Client: My target is a bacterial N-formylglutamate amidohydrolase, with this sequence: MTEQIWRLDRGIGPLVATAVHDGHTVRNELAGYLALTDAERLREEDPFTGNWTQVAATRVVGIRSRFEVDLNRPRDKAVYQTPEDAWGLLVWKGRVPGELFQVSLAEYDAFYDAMHELFSDLVRQHGHFVVFDLHTYNHRRQGPNGPEADSKGNPQVNIGTGSLNREKWGPVIDAFIDALRAFDFPGGKLDVRENVKFQGGNWPRWIHEKYPESGVAIAIEFKKFFMDEWTGEPEQEFLEAIEDALRSTVPAVLDALKRI

The starting design is an 87-residue minibinder: MDYATVREYLNRLADWLYDEGKLSEEEREAFREANEAYLAGGDVNKKSLSRSHRRFAQEQGIDPMKFAFDFLKGARAVGLSRLKPFR

Structure prediction before any mutation:
């Protein structure tokens, strides 16, 4: 009945990379109720973030669409039922039977249980752990030929730290930001700013609530400057450069983590 | 190195950028001139090309990151990215 909606690849060390919005598929029982087109769904998901988890030995990738169940929302907000729940989007045709959403919540609960097991293991093995919580966000919502959102409020990379104790974890956060800013990206240095557009969702908040002394999650939001958010087509060298930029942060982040 | 071949492919890139609406006609001519100056300098490789094109974007008032996106797409489309100095 309840299917596993994530993939876990366990490796060595205290770094985890997670991509909980990479998935696009919706389970068969719900798919017939979708009002969103394939393209509309993809535009609200974070494709390619799953590939970027390769920078860490331990990787967690969500394999179902956020519209089946959103792992980055509190449980009581994890299923989008009405347009008001989904920033105006009509997700479903007509009324979806409530038992189908109860299956989605069971999938959600299984995910969080599995992540509790993973992080408990990491605390036992390493004392501290760090999570790269990988996301992307849209900046051309007015249409395929519409303008980009203003750069002042829309950094190329938004670092969300709203749910972590920055007094404790600041050295890890600063190491990450400094290394990412230093990376020689195509066309220039990345515009990396903290808490400008996003402060992080439920996934990092849950980690900080459950592991306040042992774990830190960095909510990393790449503006879709590397792809066309309307066609879904990426620029391949930019995709590779983002992965390389993330990988370049790892030595400094792990060094800072050791000093906590 | 065979700069005549590189020049031909850079000219194809300039035309591609114009045809795709990424450069105006005046900007295309400025891009061709910048590429000639670049080739005359004799230091032809992937990093120096990227640096030259970033400088061009800055001089024209074009967002350098957005221009980098467009020229990389165009370089792949016209075959420039496959030439030895840029491989």
């Amino acid at each position: 009945m309840t299917e596993q909606i994530w993939r876990l690849d366990r490796g060595i060390g205290p770094l985890v990379a997670t991509a909980v919005h990479d998935g696009h598929t919706v389970r068969n029982e719900l798919a017939g109720y979708l009002a969103l087109t394939d393209a509309e769904r993809l535009r609200e998901e974070d494709p390619f973030t799953g590939n970027w988890t390769q920078v860490a030995a331990t990787r967690v990738v969500g394999i179902r669409s956020r519209f089946e169940v959103d792992l980055n929302r509190p449980r009581d907000k994890a299923v989008y039922q009405t347009p008001e729940d989904a920033w105006g989007l009509l997700v479903w045709k007509g009324r979806v039977p409530g038992e189908l959403f109860q299956v989605s919540l069971a999938e959600y609960d299984a995910f969080y249980d599995a992540m509790h097991e993973l992080f408990s293991d990491l605390v036992r093995q390493h004392g501290h752990f760090v999570v790269f919580d990988l996301h992307t966000y849209n900046h051309r919502r007015q249409g395929p030929n519409g303008p980009e959102a203003d750069s002042k409020g829309n950094p190329q990379v938004n670092i969300g730290t709203g749910s972590l104790n920055r007094e404790k974890w600041g050295p890890v956060i600063d190491a990450f930001i400094d290394a990412l800013r230093a990376f020689d990206f195509p066309g220039g240095k990345l515009d990396v700013r903290e808490n400008v557009k996003f402060q992080g969702g439920n996934w990092p908040r849950w980690i900080h609530e459950k592991y306040p002394e042992s774990g830190v999650a960095i909510a990393i939001e790449f503006k879709k400057f590397f792809m066309d958010e309307w066609t879904g087509e990426p620029e391949q060298e930019f995709l590779e450069a983002i992965e390389d930029a993330l990988r370049s942060t790892v030595p400094a982040v792990l060094d800072a983590l050791k000093r906590i | 190195m065979d700069y005549a071949t590189v020049r031909e492919y850079l000219n194809r890139l300039a035309d591609w950028l114009y045809d795709e609406g990424k450069l105006s006609e005046e900007e295309r001519e400025a891009f061709r001139e910048a590429n000639e100056a670049y080739l005359a300098g004799g230091d032809v490789n992937k990093k120096s090309l990227s640096r030259s094109h970033r400088r061009f974007a800055q001089e024209q008032g074009i967002d350098p990151m957005k221009f980098a996106f467009d020229f990389l797409k165009g370089a792949r489309a016209v075959g420039l990215s496959r030439l030895k100095p840029f491989r």

How does it sit?

Consultant: All structures and outcomes here are computed, with nothing measured experimentally. The binder's fourth helix lays Met65, Ala68, Phe69 and Leu72 around the target's Phe238. From its third helix, Arg54 rests against target Gly187. Binder Lys46 and Arg76 form salt bridges with target Glu237 and Glu235, respectively.

Client: Binder Met1, in a loop, has no lasting contact, Ala68 touches target Phe238, and Phe69 touches Phe226, Glu235 and Phe238. What would you expect from Met1Ser, Ala68Met and Phe69Trp together?

Consultant: Expect much weaker binding, probably. The mutant has no reliable placement on the target, so there are no contacts to explain the loss or single out a mutation.

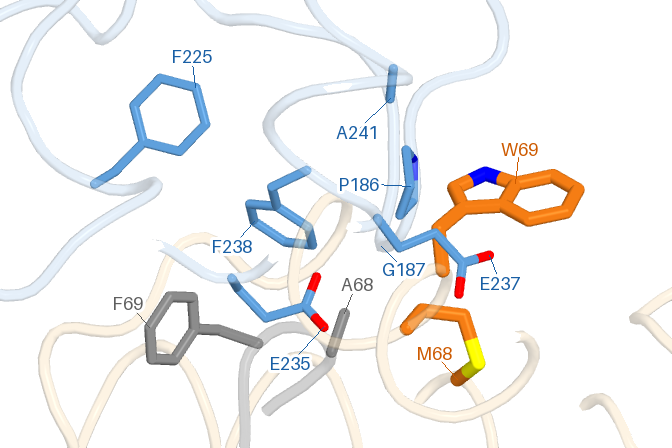
Phe69Trp and Ala68Met laid onto the starting pose near target Pro186 and Phe238, with old side chains gray, new ones orange and target residues blue. Throughout, dashed lines are the polar contacts of just the one model drawn; the text follows the consensus of the predictions, so the two can differ.

Client: Neither Ser50, in the binder's third helix, nor Arg82, in a loop, holds a contact. Is Ser50Tyr with Arg82Lys a gain in affinity?

Consultant: Yes, predicted affinity improves greatly, and this becomes the baseline. Tyr50 packs against target Pro186 and hydrogen-bonds to Glu237, while Lys82 stays unengaged. Tyrosine's ring and hydroxyl suit a proline beside a carboxylate, which is the likely explanation, though neither mutation is tested alone.

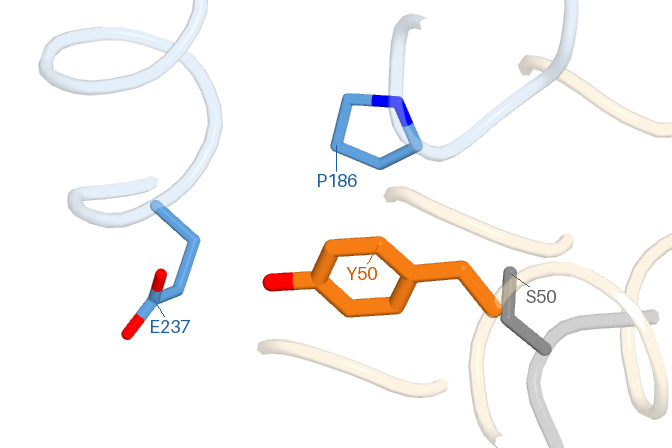
Ser50Tyr beside target Pro186 and Glu237.

Client: Besides that Tyr50, the binder has Lys66 salt-bridged to target Glu148 and Leu72 against Glu235, Glu237 and Phe238. Characterise the outcome of Tyr50Ile, Lys66Met and Leu72Met.

Consultant: Severely impaired binding is predicted. Ile50 and Met66 still touch Pro186 and Glu148, respectively, but the hydrogen bond and salt bridge are gone. Met72 adds Pro186 to its contacts. Lost polar pairing may contribute, but the three effects cannot be separated.

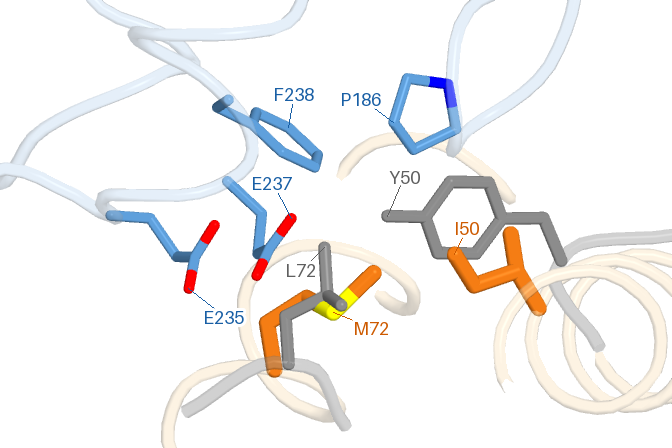
Leu72Met and Tyr50Ile near target Pro186, Glu237 and Phe238.

Client: Binder Met65 lies against target Gln156, Phe185, Gly187, Phe225 and Phe238, and Ala68 against Phe238. Would Met65Asn with Ala68Phe hurt binding?

Consultant: Yes, it's predicted to hurt badly, with no dependable pose emerging. A short polar asparagine may suit those aromatic rings poorly, or the new phenylalanine may crowd the site.

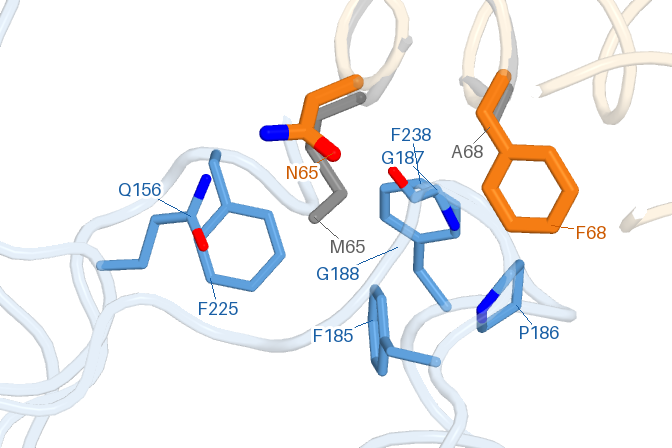
Met65Asn and Ala68Phe laid onto the baseline pose near target Phe185, Phe225 and Phe238.

Client: Binder Ala68 reaches only target Phe238. Is it true that Ala68Met alone would leave binding unaffected?

Consultant: No, predicted binding rises, and this mutant is the new baseline. Met68 keeps Phe238 and extends to Pro186 and Gly187. Its flexible nonpolar chain probably covers loop surface that alanine cannot reach.

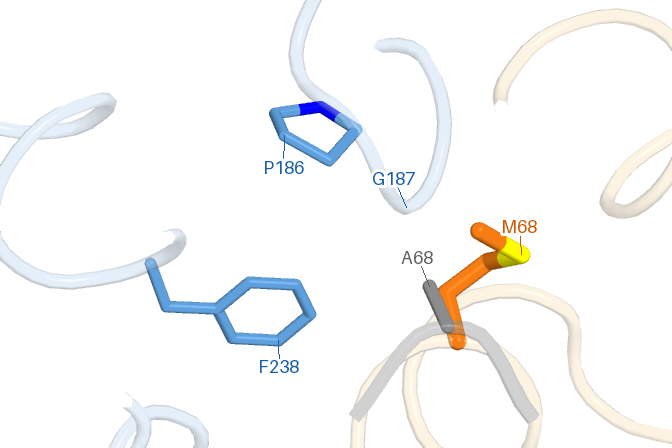
Ala68Met beside target Pro186, Gly187 and Phe238.

Client: Pro64, in the binder's fourth helix, only grazes target Gly187. What would you expect from Pro64Gly?

Consultant: Expect weaker binding, likely. Gly64 grazes the same residue, so contacts don't explain the drop. Perhaps proline's rigidity steadies the start of the helix, whereas glycine loosens it.

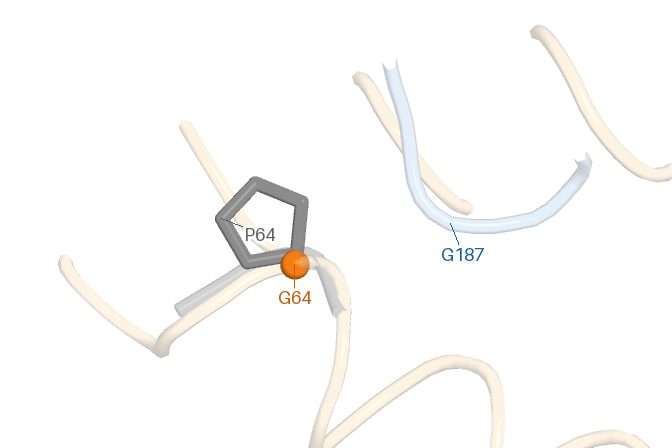
Pro64Gly near target Gly187.

Client: Binder Leu72 sits against target Glu235, Glu237 and Phe238. Is Leu72Ile a gain-of-affinity substitution?

Consultant: No, computed affinity is about unchanged, so the baseline keeps leucine. Ile72 has the same partners, although binder Met68 loses touch with Phe238. Either branched hydrophobic side chain seems to serve here.

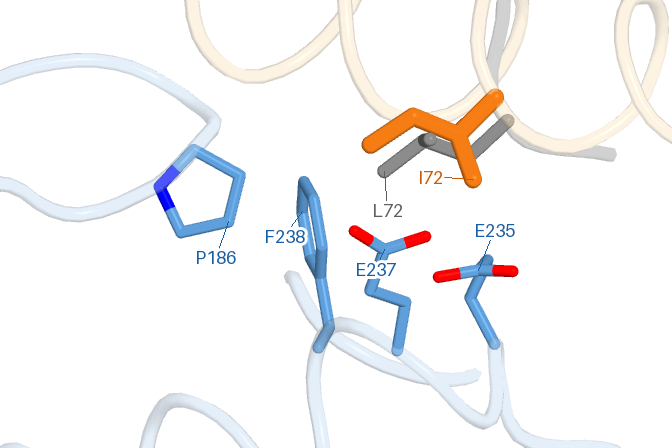
Leu72Ile beside target Glu235, Glu237 and Phe238.

Client: Binder Phe69 now meets target Phe226, Met227, Glu235 and Phe238. Characterise the outcome of Phe69Met.

Consultant: Impaired binding, by prediction. Met69 loses Met227 and keeps the others. A slim chain probably fills this partly aromatic site less well than a broad ring.

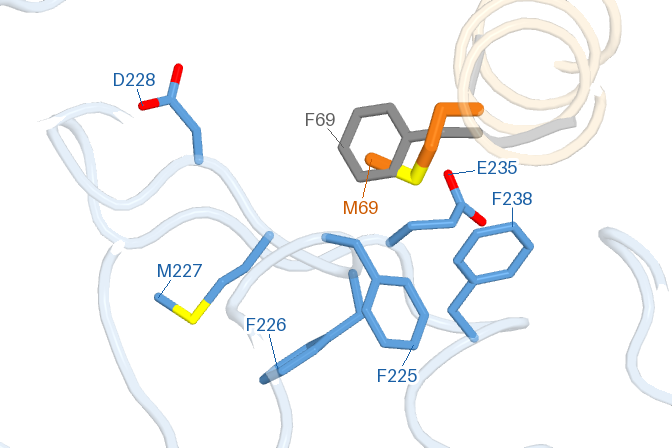
Phe69Met near target Phe226, Met227 and Phe238.

Client: With Phe69 in that same site and binder Lys66 resting against target Glu148, would Lys66Met plus Phe69Ile hurt?

Consultant: Yes, a large loss is predicted. Met66 still touches Glu148, but Ile69 retains only Phe238. That fits a need for reach at position 69, though removing a positive charge near Glu148 may also matter.

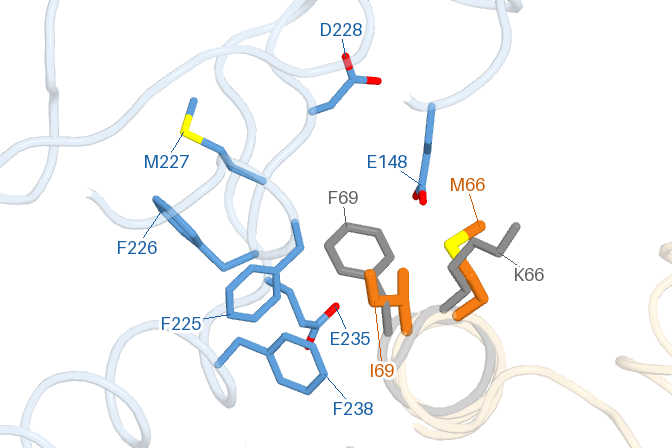
Phe69Ile and Lys66Met near target Glu148, Phe226 and Phe238.

Client: Binder Arg54 salt-bridges target Asp184, hydrogen-bonds to the backbone of Phe185 and Pro186, and lies against Gly187 and Gly188. Lys66 touches Glu148, and Met68 touches Pro186, Gly187 and Phe238. Is it true that Arg54Ile, Lys66Gly and Met68Tyr would leave binding unaffected?

Consultant: No, predicted binding drops steeply, and the pose becomes uncertain. Isoleucine cannot supply arginine's polar bonds, glycine can weaken a helix, and tyrosine may be too bulky. Any of these could contribute.

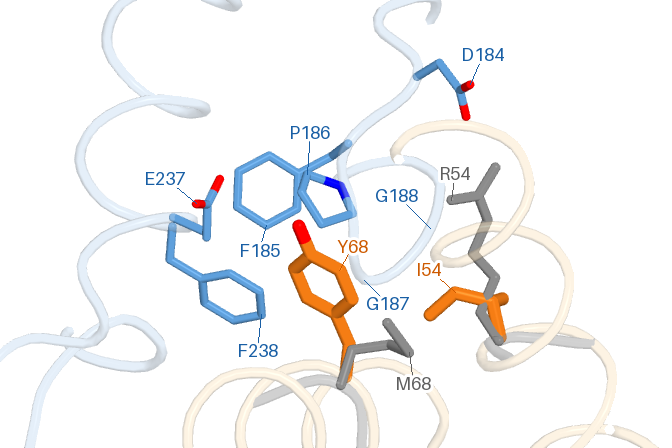
Arg54Ile and Met68Tyr laid onto the baseline pose near target Asp184, Pro186 and Phe238.

Client: His53, in the binder's third helix, has no stable contact. Phe69 meets target Phe226, Met227, Glu235 and Phe238, and Leu72 meets Glu235, Glu237 and Phe238. What would you expect from His53Ala, Phe69Trp and Leu72Ile?

Consultant: Expect stronger binding, probably, and all three enter the baseline. Trp69 keeps the old contacts and adds Pro234. Ala53 stays unengaged, Ile72 keeps leucine's partners, and Met68 loses Phe238. Since Leu72Ile alone was neutral, the larger ring is a plausible cause, but His53Ala could contribute. Met68 and Trp69 also appeared in the first mutant, so their effect may depend on the surrounding sequence.

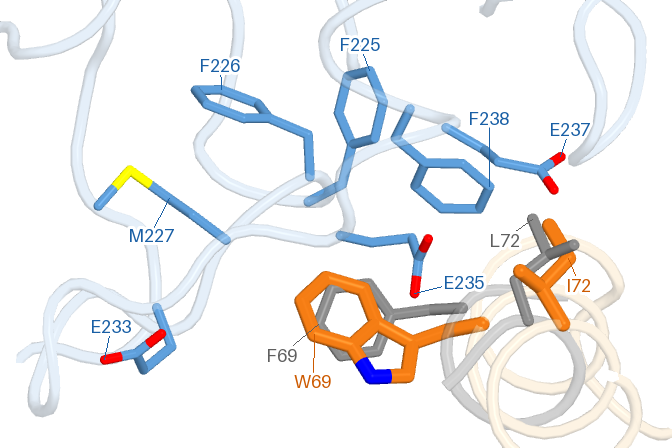
Phe69Trp and Leu72Ile near target Phe226, Met227, Glu235 and Phe238.

Client: Binder Tyr50 engages target Pro186 and Glu237, Gln58 in the same helix holds no contact, and Met68 covers Pro186 and Gly187. Do Tyr50His, Gln58Glu and Met68Ala raise affinity?

Consultant: No, they greatly reduce predicted affinity. His50 only brushes its partners, Glu58 is unengaged, and Ala68 touches just Phe238. Binder Arg54 also loses its backbone hydrogen bonds, and Met65 loses target Phe225. Shortening two side chains around Pro186 may loosen the hold on that whole loop.

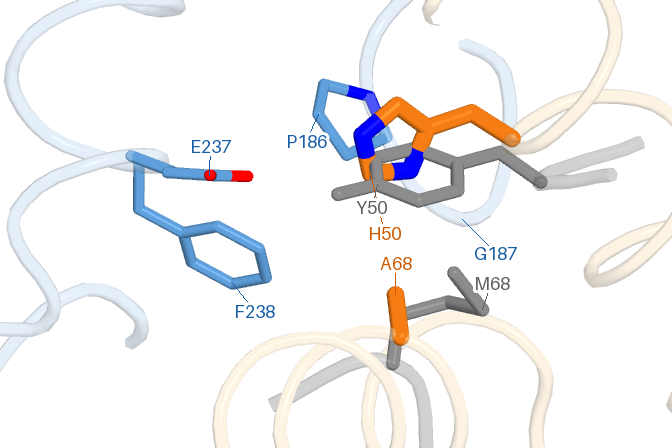
Met68Ala and Tyr50His near target Pro186, Gly187, Glu237 and Phe238.

Client: Binder Arg54 grips the target loop from Asp184 to Gly188, Met65 contacts Phe185, Gly187, Phe225 and Phe238, and Met68 covers Pro186 and Gly187. Characterise Arg54Lys, Met65Ser and Met68Phe together.

Consultant: Heavily impaired binding is predicted, without a trustworthy pose. Lysine keeps the charge but lacks arginine's spread of hydrogen-bond donors, serine gives up nonpolar bulk, and phenylalanine is stiffer than methionine. Which matters most is unresolved.

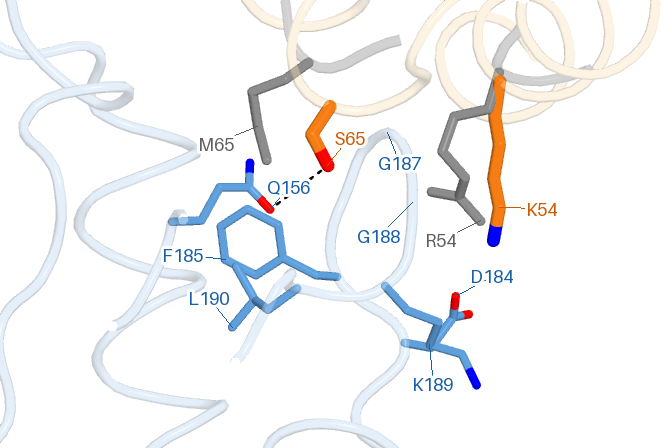
Met65Ser and Arg54Lys near target Asp184, Phe185 and Gly187.

Client: Binder Ile72 lies against target Glu235, Glu237 and Phe238. Would Ile72Met hurt?

Consultant: Yes, it's predicted to hurt. Met72 keeps those partners and adds Pro186, and binder Met68 regains Phe238, so the contacts don't account for the loss. A compact, branched side chain may simply fit better.

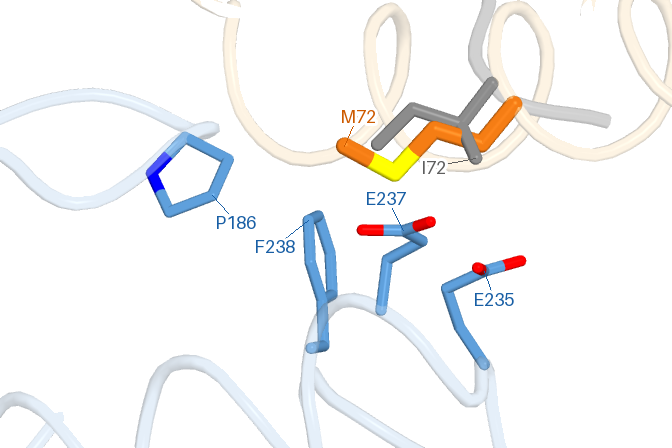
Ile72Met beside target Pro186, Glu235, Glu237 and Phe238.

Client: Binder Met65 nestles among target Phe185, Gly187, Phe225 and Phe238. Is it true that Met65Arg would leave binding unaffected?

Consultant: No, modelled binding falls sharply. Arg65 abandons those partners, touching Gln156 and hydrogen-bonding to the backbone of Lys189 instead. Binder Tyr50 gains packing against Glu237, but Arg54 loses Gly187 and Trp69 loses Pro234. The site appears to need a nonpolar occupant, consistent with the mutants carrying asparagine or serine there.

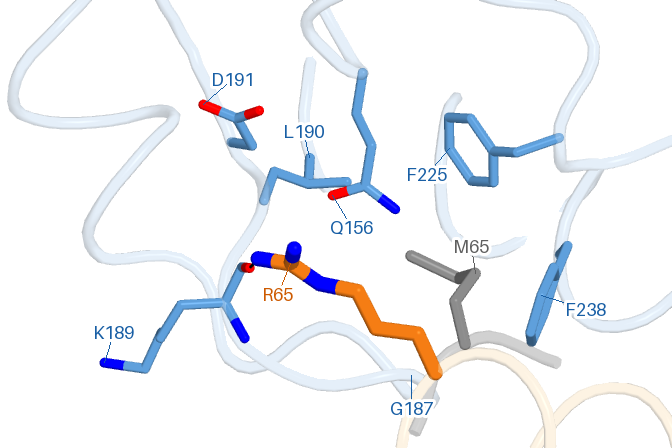
Met65Arg near target Gln156, Lys189, Phe225 and Phe238.

Client: Arg32, in the binder's second helix, and its loop residues Asn45 and Ile62 make no lasting target contact. What would you expect from Arg32Lys, Asn45Thr and Ile62Leu?

Consultant: Expect roughly unchanged binding, so the baseline stands. The replacements make no lasting contact either, which probably explains their lack of effect.

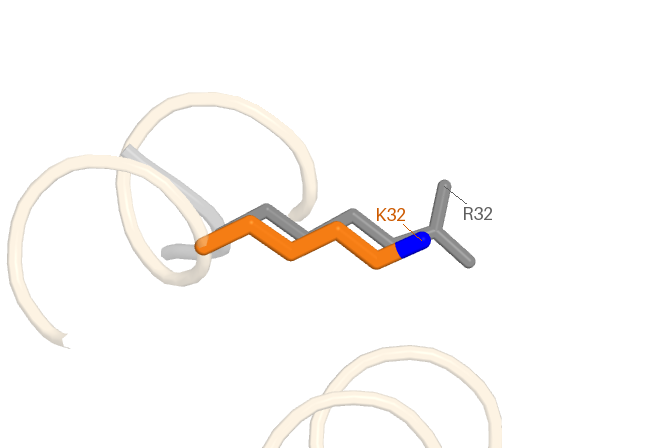
Arg32Lys, with no target residue close enough to be drawn.

Client: Which design is best overall?

Consultant: The one carrying Ser50Tyr, His53Ala, Ala68Met, Phe69Trp, Leu72Ile and Arg82Lys. It has a confidently modelled interface and is predicted to bind far better than the start. Its sequence is: MDYATVREYLNRLADWLYDEGKLSEEEREAFREANEAYLAGGDVNKKSLYRSARRFAQEQGIDPMKFMWDFIKGARAVGLSKLKPFR

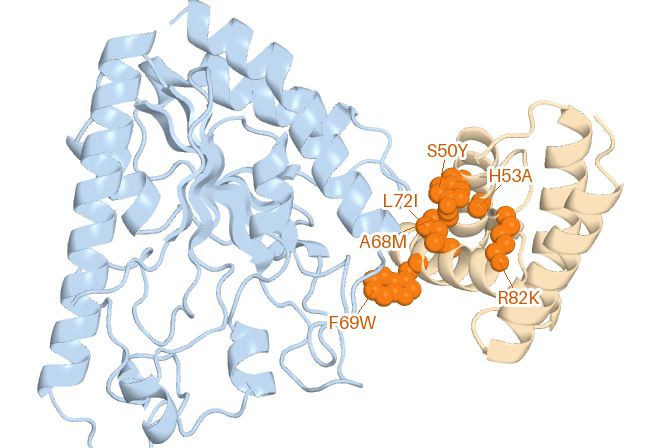
The final complex, with the target pale blue, the binder pale orange and side chains that differ from the start as orange spheres.

Client: So what does this target want from a binder?

Consultant: The predictions favor a nonpolar face around the target's Phe238 and neighbouring loops. On the binder, that means methionine at 65 among the phenylalanines, methionine at 68 over Pro186 and Gly187, a large aromatic ring at 69, and leucine or isoleucine at 72.

Around that core, they favor Tyr50 spanning target Pro186 and Glu237, and Arg54 holding Asp184 and the adjoining backbone, though both were changed only in combinations. The best design also pairs binder Lys46, Arg51, Lys66 and Arg76 with target Glu237, Asp184, Glu148 and Glu235, respectively. Its Asp63 sits near the like-charged Glu148, with untested effect.

The predictions argue against glycine at binder position 64, charged or polar residues at 65, smaller side chains at 69 and methionine at 72. Aromatic rings at 68 are suspect too, although they appeared only alongside other mutations.